Mutating a nanobody against S-adenosylmethionine decarboxylase proenzyme

The target is S-adenosylmethionine decarboxylase proenzyme from Alteromonadaceae: MRLVSQQASVKGKHLLINLYEAKHLTSCTYIEEQLERVVRLCGATLLDINIHSFGENQGVTGVAMLAESHISIHTWPENGFAAIDVFMCGDCDPENAVAPLEAAFEAKRIEVTCIHRGTVGNSEKALK

The starting nanobody, numbered sequentially along its chain, is: EVQLVESGGGLVQAGGSLRLSCVASGILVSETVMAWYRQPPGNERDWVATIYRERTYYADSVKGRFTVSRDNAKNTLYLQMNSLEPEDTATYYCWDFLNDIWGQGTLVTVSS

Structure prediction before any mutation:
């Protein structure tokens, strides 16, 4: 059996991005600024953004709500680690977010996993 | 002063190939995020490809046909475009993300 075909329709792409040995992980203002820039680069529309600091020199968590879905971030400055997810509908270019985020946080190592969400093929429709 | 100068555009038949160059001065292409964008006639600029460190990224519309690369010794960014289609007709720009600097563009016309 073939895995779900690349010709199958998908609702969106969900990038899971791990940044290691990263910097600038405690500033809500900086993180908000970088997420807003990435939204524009991917061709998405920002609806709302909320960034929360856990304290001075501590981690940050945040979500940018998009017409096309979302970007979220959670940082662990004590480990130099940031977990980012970029979820956008299939007409956007979420992969355009990766190099800008790596550069903006000066990460020395990056891991990216792409997950397709909402795969719909002819065989899957038949099983409904 | 940072400058990016594209070249290599021209008229090519569908199915053909073309290589674009972007020569940089005032920056090192190896130390920034470099990208190619294109602007089809009457439309907005669309992202094409990005290179940063050892990694490359491509828009879905060009995957498998286009390859971005660089030559650090010549401080030059390249875009190899194969299997060209009329829909690839556009002015192609190189872009430096960290400094937000664009080149002047080079026109590619793909005839059917």
């Amino acid at each position: 059996m073939r895995l779900v075909s690349q010709q199958a329709s998908v609702k969106g792409k969900h990038l899971l991005i791990n940044l290691y040995e990263a910097k600038h992980l405690t500033s809500c203002t900086y993180i908000e600024e970088q997420l807003e820039r990435v939204v524009r680069l991917c061709g998405a529309t920002l609806l709302d953004i909320n960034i929360h600091s856990f304290g001075e020199n501590q981690g940050v968590t945040g979500v940018a709500m998009l017409a096309e879905s979302h970007i979220s971030i959670h940082t662990w400055p004590e480990n130099g680690f940031a977990a980012i997810d970029v979820f956008m509908c299939g007409d956007c270019d979420p992969e355009n977010a990766v190099a800008p985020l790596e550069a903006a946080f000066e990460a020395k190592r990056i891991e990216v996993t792409c997950i397709h969400r909402g795969t719909v093929g002819n065989s899957e429709k038949a099983l409904k | 002063e940072v400058q990016l100068v594209e070249s290599g555009g021209g008229l090519v038949q569908a199915g053909g190939s073309l290589r674009l160059s972007c020569v940089a001065s005032g920056i090192l292409v190896s130390e920034t995020v470099m990208a190619w964008y294109r602007q089809p006639p009457g439309n907005e600029r669309d992202w094409v490809a990005t290179i940063y460190r050892e990694r490359t990224y491509y828009a879905d519309s060009v995957k498998g046909r286009f390859t971005v690369s660089r030559d650090n010794a010549k401080n030059t960014l390249y875009l190899q475009m194969n299997s060209l289609e009329p829909e690839d007709t556009a002015t192609y720009y190189c872009w430096d993300f960290l400094n937000d600097i664009w080149g002047q563009g080079t026109l590619v016309t793909v005839s059917s």

Every structure and binding effect described here is a computational prediction, with nothing measured at the bench.

With the starting design as the template, the first variant is S30E+V33I, both in CDR1. S30 has no steady contact, while V33 rests on A99 in a target helix. Predicted affinity declines steeply. The variant has no reliable pose. Isoleucine may be too bulky against that alanine, though the added charge could also contribute.

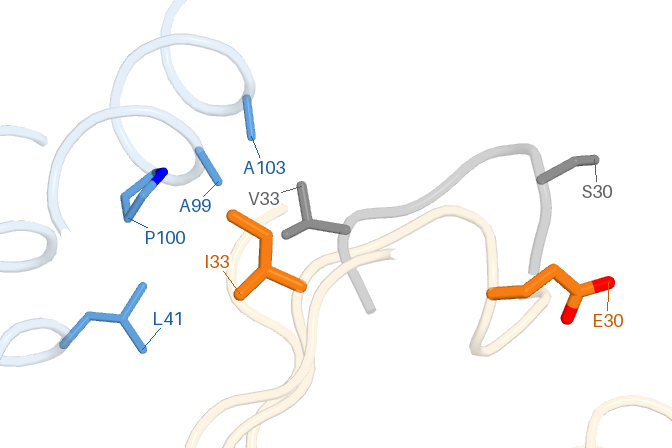
S30E+V33I near target L41, A99, P100 and A103, with old side chains gray, new ones orange and target residues blue. Dashes in these pictures mark polar contacts in a single prediction; the text follows the consensus of the predictions, so the two can differ.

T50N+D100Y changes two peripheral contacts: T50 in CDR2 grazes target N96 and A99, and D100 in CDR3 grazes target R37. The predicted trend in binding is sharply downward. No dependable pose emerges, and such light contacts explain little, although tyrosine does remove a negative charge near the arginine.

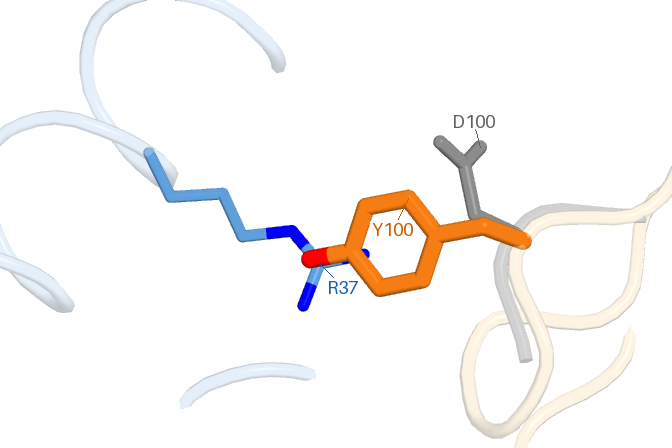
D100Y beside target R37, overlaid on the template pose.

Next is R55W+W95G+F97L. In CDR2, R55 forms a salt bridge with target E102 and lies against target I110. In CDR3, W95 and F97 cover target L41, and F97 also meets target P100 and R37, with a backbone hydrogen bond to the latter. These mutations greatly reduce predicted binding. The model cannot place the binder confidently, plausibly because a charge pair and two aromatic surfaces go at once.

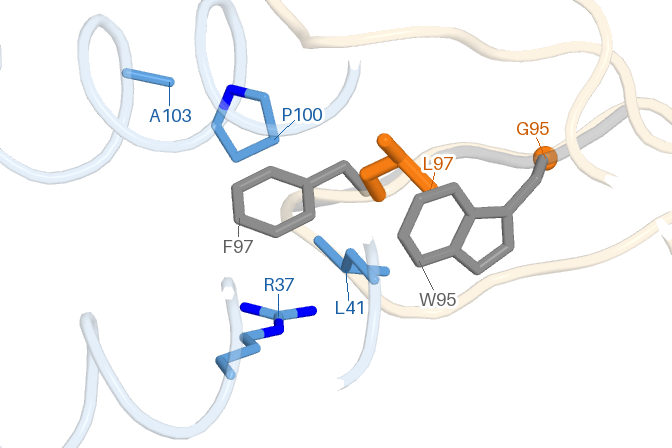
W95G+F97L overlaid on the template pose, near target R37, L41, P100 and A103.

In Y52F+D100E, the CDR2 tyrosine lies across target A99, E102 and A103, and the aspartate only brushes target R37. This variant is predicted to bind better. F52 keeps the same contacts, so the hydroxyl looks dispensable. E100 now packs against target R37 and forms a salt bridge with it, presumably thanks to its extra methylene. That is the likelier source of the gain, although neither mutation is tested alone. Both pass into the template.

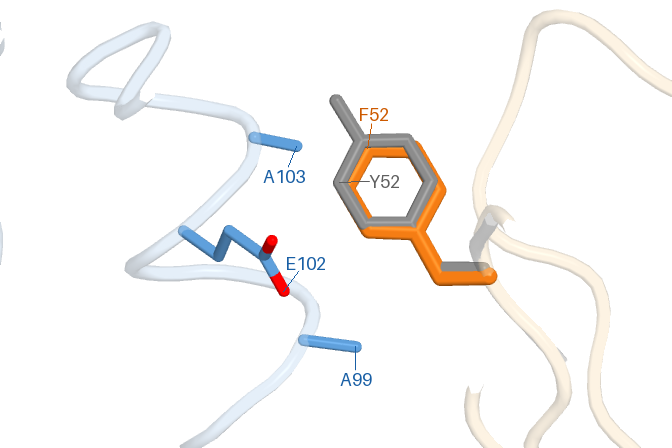
Y52F against target A99, E102 and A103.

V33I+Y57D alters the valine on target A99 and the CDR2 tyrosine on target V98. It performs far worse than the template in the prediction, with no credible pose. V33I now features in two large losses, but a charged aspartate is also a poor partner for the target's valine.

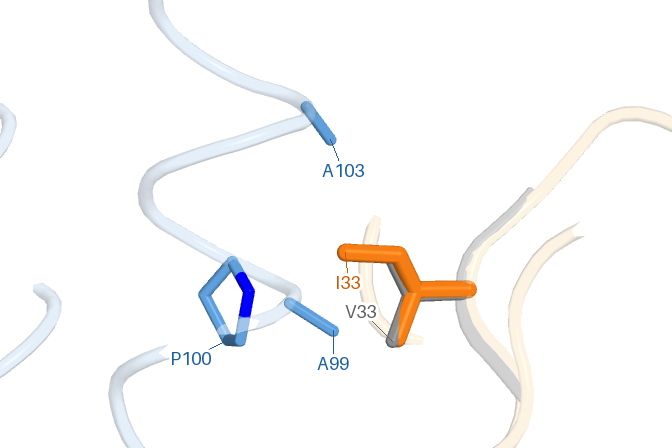
V33I overlaid on the template pose, near target A99, P100 and A103.

F52M+R53K changes the ring over target A99, E102 and A103 and its CDR2 neighbor. R53 packs and pairs with target E102 while hydrogen bonding to the backbone of target A107, in a loop. Computed affinity falls a long way, and the pose is uncertain. Methionine lacks the flat face of a ring, and lysine may be unable to serve two partners as a guanidinium group can.

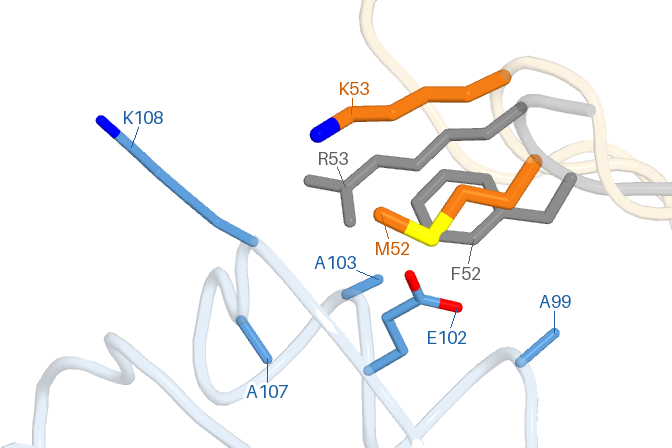
F52M+R53K near target A99, E102, A103 and A107.

R53D+L98P replaces that same link to target E102 and A107, along with a CDR3 leucine that skims target R37. Predicted binding heads steeply down. P98 skims the arginine as before, but D53 loses both polar bonds and sits close to target E102. Repulsion between the acids is the likely cause, though proline could also strain the loop.

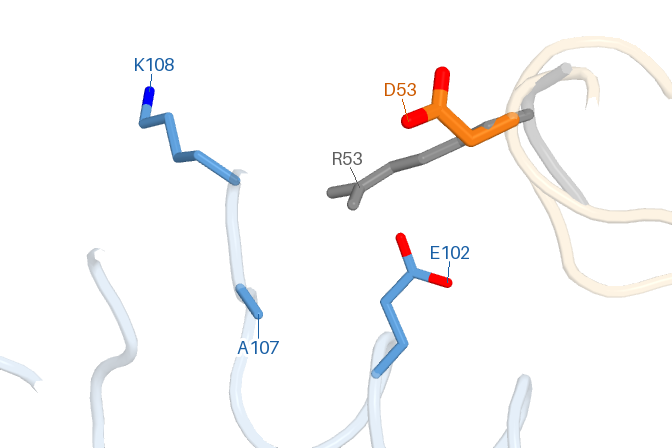
R53D beside target E102, A107 and K108.

T50E+F97Y+E100L involves the threonine at the edge of target N96 and A99, the ring on target R37, L41 and P100, and the salt bridge to target R37. The combination greatly weakens modelled binding and leaves no convincing pose. Leucine cannot keep the bridge, and E50 would bring a charge against the helix, so this says little about Y97 itself.

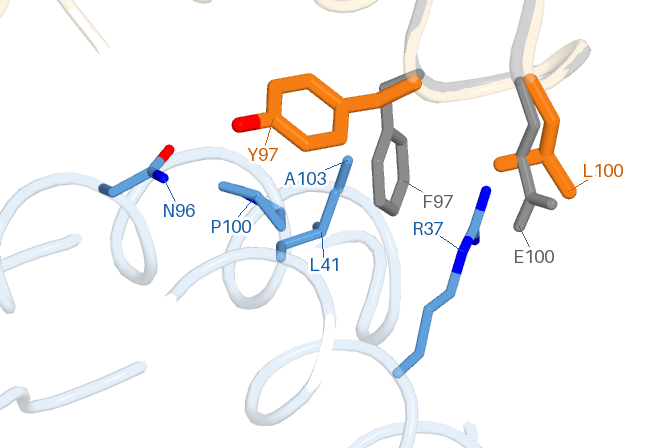
F97Y+E100L overlaid on the template pose, near target R37, L41, N96 and P100.

F97W+E100Y mutates both of those CDR3 partners of target R37, including the ring that reaches target L41 and P100. The variant is expected to bind much worse. W97 keeps the backbone hydrogen bond and packs on target R37 and P100, but both it and the binder's W95 are now off target L41. Y100 packs and hydrogen bonds to the arginine in place of the salt bridge. The larger indole seems to spoil the fit around the leucine, and the lost charge may add to the cost.

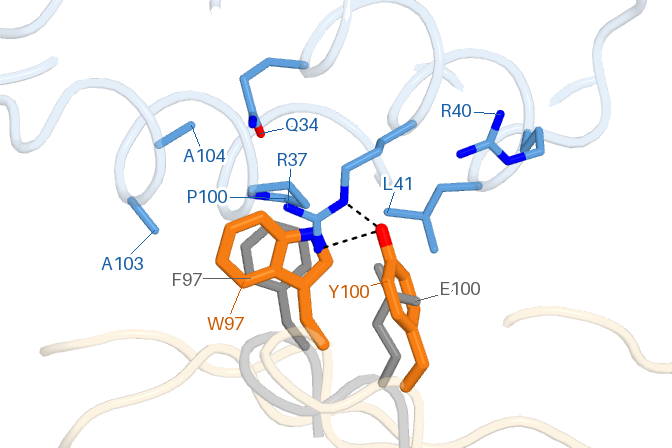
F97W+E100Y near target R37, R40, L41 and P100.

In R55E+Y57L, the original side chains pair with target E102 and cover target V98, respectively. The prediction puts this variant far below the template, without a trustworthy pose. The charge reversal would set acid against acid, and leucine may not reproduce the tyrosine's broad contact.

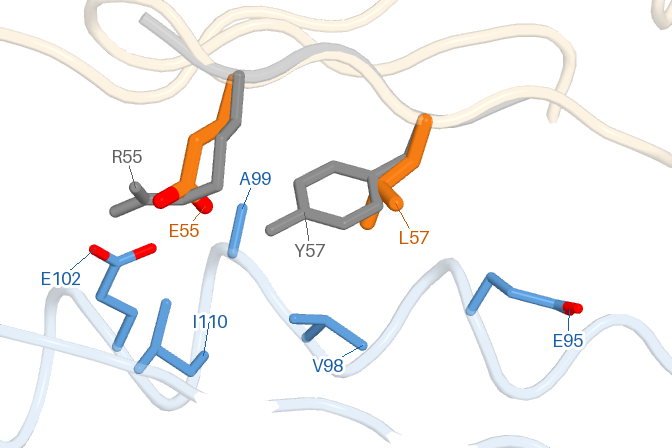
R55E+Y57L overlaid on the template pose, near target E95, V98, E102 and I110.

T50L+Y57E changes the light contact with target N96 and A99 and the ring on target V98. Predicted affinity drops heavily, and the binder finds no settled position. Leucine may crowd the helix, while glutamate would be unwelcome on a face already carrying target E95 and E102.

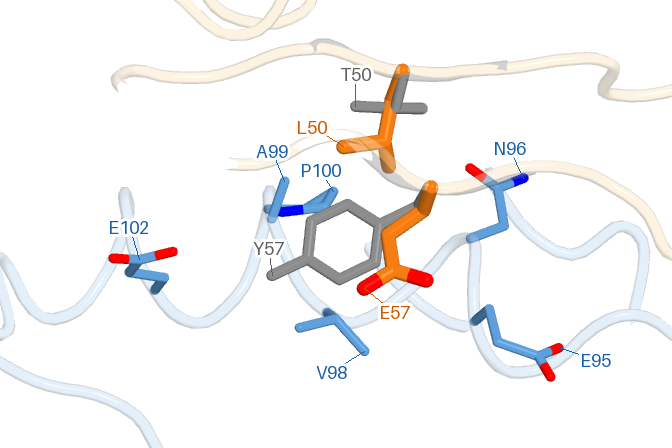
T50L+Y57E overlaid on the template pose, near target E95, N96, V98 and A99.

F52P+F97Y takes one phenylalanine from target A99, E102 and A103 and the other from target R37, L41 and P100. The computed direction is strongly downward, with no reliable pose. Proline removes a ring and constrains the CDR2 backbone, so it looks more disruptive than the added hydroxyl at 97.

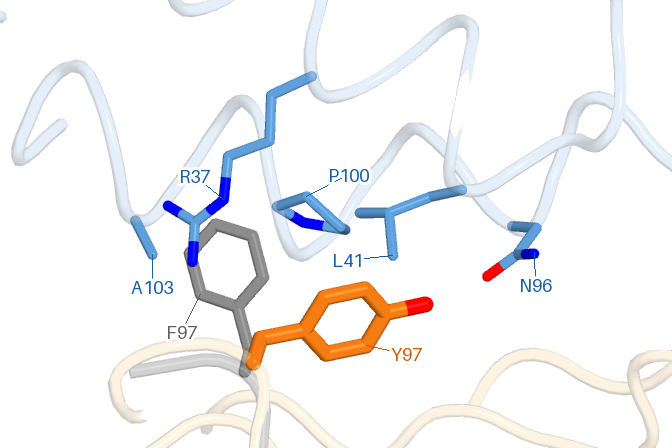
F97Y overlaid on the template pose, near target R37, L41, N96 and P100.

In T50I+Y57V+L98Q, the threonine grazes target N96 and A99, the tyrosine covers target V98, and the leucine grazes target R37. These mutations reduce predicted binding. The pose shifts: I50 packs against target L41 and N96, V57 meets target E95, and Q98 brushes target R37 and A103. The binder's R55 moves onto target V98. Framework residue W47 gains a hydrogen bond to target D93 but leaves target E95, and both it and framework Y37 lose their hydrogen bonds to target N96. The new packing apparently does not repay those losses.

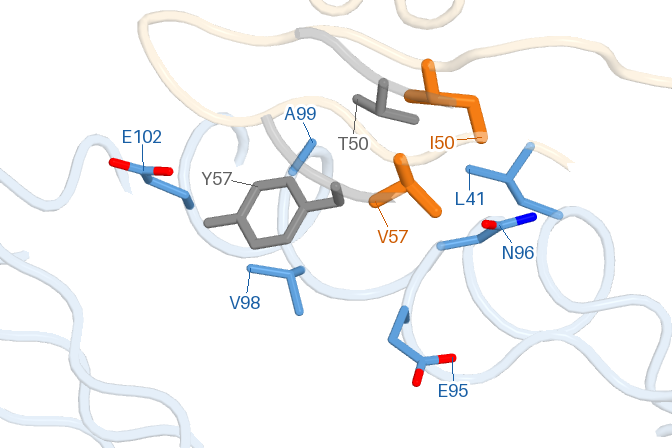
T50I+Y57V near target L41, E95, N96 and V98.

F52T+Y57R replaces the two CDR2 rings that lie along target V98, A99, E102 and A103. The variant is modelled to bind far worse, and its placement is uncertain. Arginine might seem suited to the nearby acids, but the result suggests that charge cannot make up for losing both aromatic contacts.

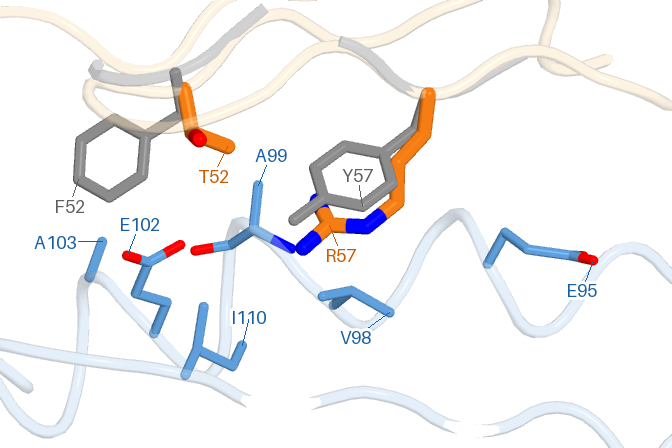
F52T+Y57R overlaid on the template pose, near target E95, V98, A99 and E102.

A59R+F97Y changes a CDR2 alanine that just reaches D93, in a target loop, and the ring on target R37, L41 and P100. It outperforms the template in the prediction. R59 packs against target D93 and forms a salt bridge, and the binder's D60 is no longer close to that acid. Y97 keeps the old contacts and adds hydrogen bonds to target Q34 and R37, while the binder's T50 gains one to target N96. Either mutation could be responsible, and the earlier losses with F97Y probably came from its companions. Both are carried forward.

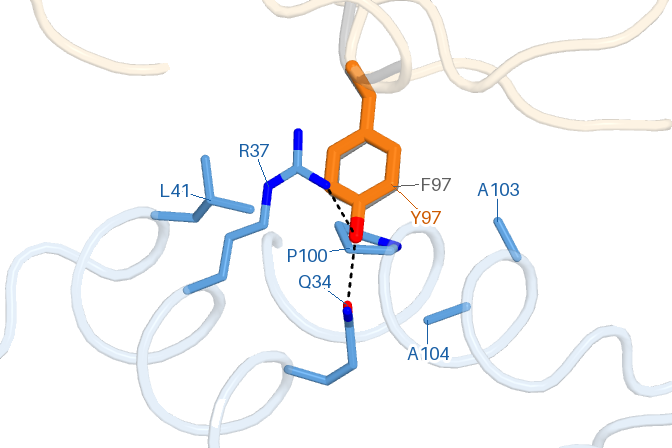
F97Y near target Q34, R37, L41 and P100.

V33P+F52Y+N99S alters the valine on target A99, the ring on target A99, E102 and A103, and a CDR3 asparagine with no steady contact. Predicted affinity improves. P33 reaches both target A99 and A103, Y52 keeps the ring's contacts, and S99 stays clear of the target. The binder's Y57 also reaches target E95. Y97 trades its newer hydrogen bonds for one to target N96, and T50 loses its own. Compact proline may fit the two alanines well, though its contribution is not isolated. All three mutations join the template.

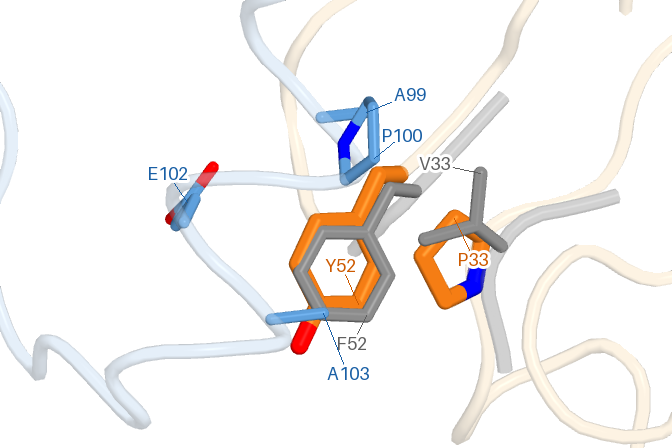
V33P+F52Y against target A99, P100, E102 and A103.

In Y52D+Y97F+L98V, Y52 lies on target A99, E102 and A103, and Y97 covers target L41 and P100 and hydrogen bonds to target N96 and R37. L98 now has no steady contact. Predicted binding turns sharply downward, with no dependable pose. Since F97 served in earlier templates, the main suspect is D52, which swaps a ring for an acid beside target E102.

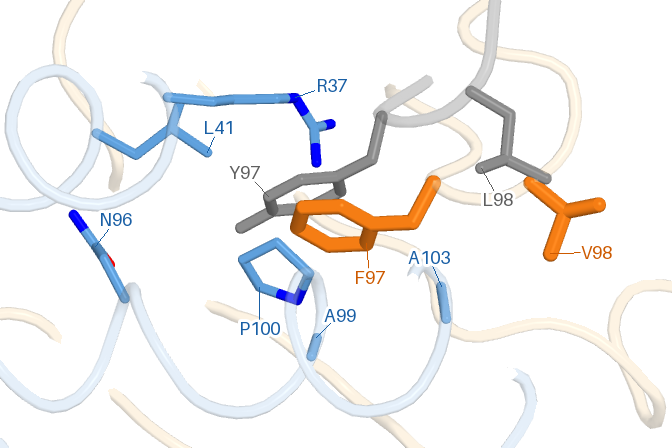
Y97F+L98V near target R37, L41, N96 and P100.

R53Y+W95F changes the arginine holding target E102 and A107 and the tryptophan on target L41. The pair greatly reduces computed binding. F95 still meets the leucine, but Y53 makes no lasting contact. The binder's Y57 and K63 lose target E95, while its E100 gains a salt bridge to target R40. Losing the arginine's bonds is the most plausible explanation.

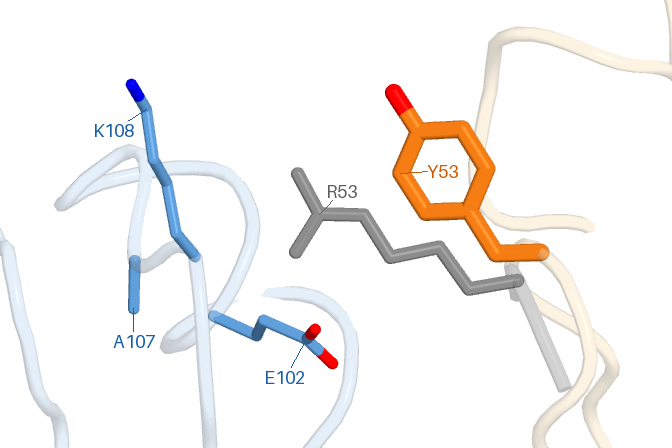
R53Y near target E102, A107 and K108.

Y52M+Y97F+L98N again changes the tyrosine on target A99, E102 and A103, the tyrosine on target L41, N96 and P100, and the uninvolved leucine. The variant is predicted to bind much worse and has no convincing pose. Every variant without an aromatic residue at 52 has fared this way, although always with other mutations present.

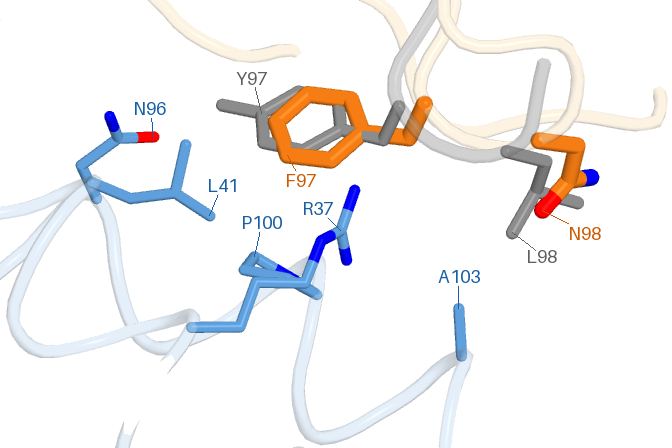
Y97F+L98N overlaid on the template pose, near target R37, L41, N96 and P100.

The best design overall carries V33P+A59R+F97Y+N99S+D100E, with tyrosine restored at 52. It is predicted to bind far better than the starting nanobody, through a confidently modelled interface.

Its sequence is: EVQLVESGGGLVQAGGSLRLSCVASGILVSETPMAWYRQPPGNERDWVATIYRERTYYRDSVKGRFTVSRDNAKNTLYLQMNSLEPEDTATYYCWDYLSEIWGQGTLVTVSS

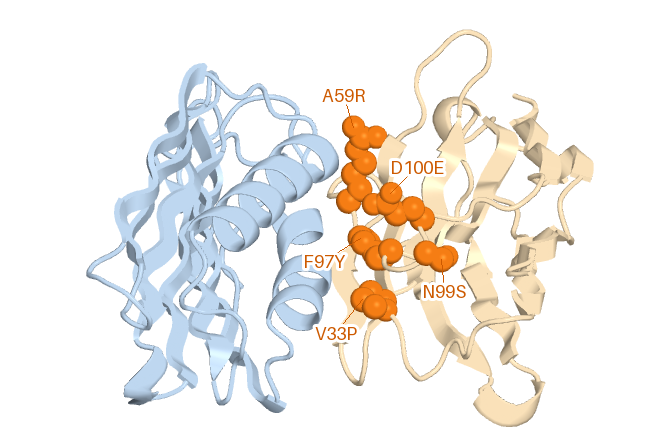
The final complex, with the target pale blue, the binder pale orange and side chains that differ from the start as orange spheres.

The predictions favor close, largely aromatic packing on the target's helices. The binder does best with a compact proline at 33 over target A99 and A103, tyrosine or phenylalanine at 52, and tyrosine at 57 over target V98. W95 and a tyrosine or phenylalanine at 97 cover target L41. Framework Y37 and W47 hydrogen bond to target N96, with a small threonine nearby at 50.

Around this core, the predictions favor complementary charges: R53 for target E102 and the A107 backbone, R59 for target D93, and E100 for target R37. R55 finishes against target I110, and framework D60 and K63 pair with target K13 and E95. They disfavor acids in CDR2, loss of the rings at 52 or 57, replacement of R53, and extra bulk at 33 or 50 or a tryptophan at 97. Because every variant combines mutations, each single-position preference remains an inference.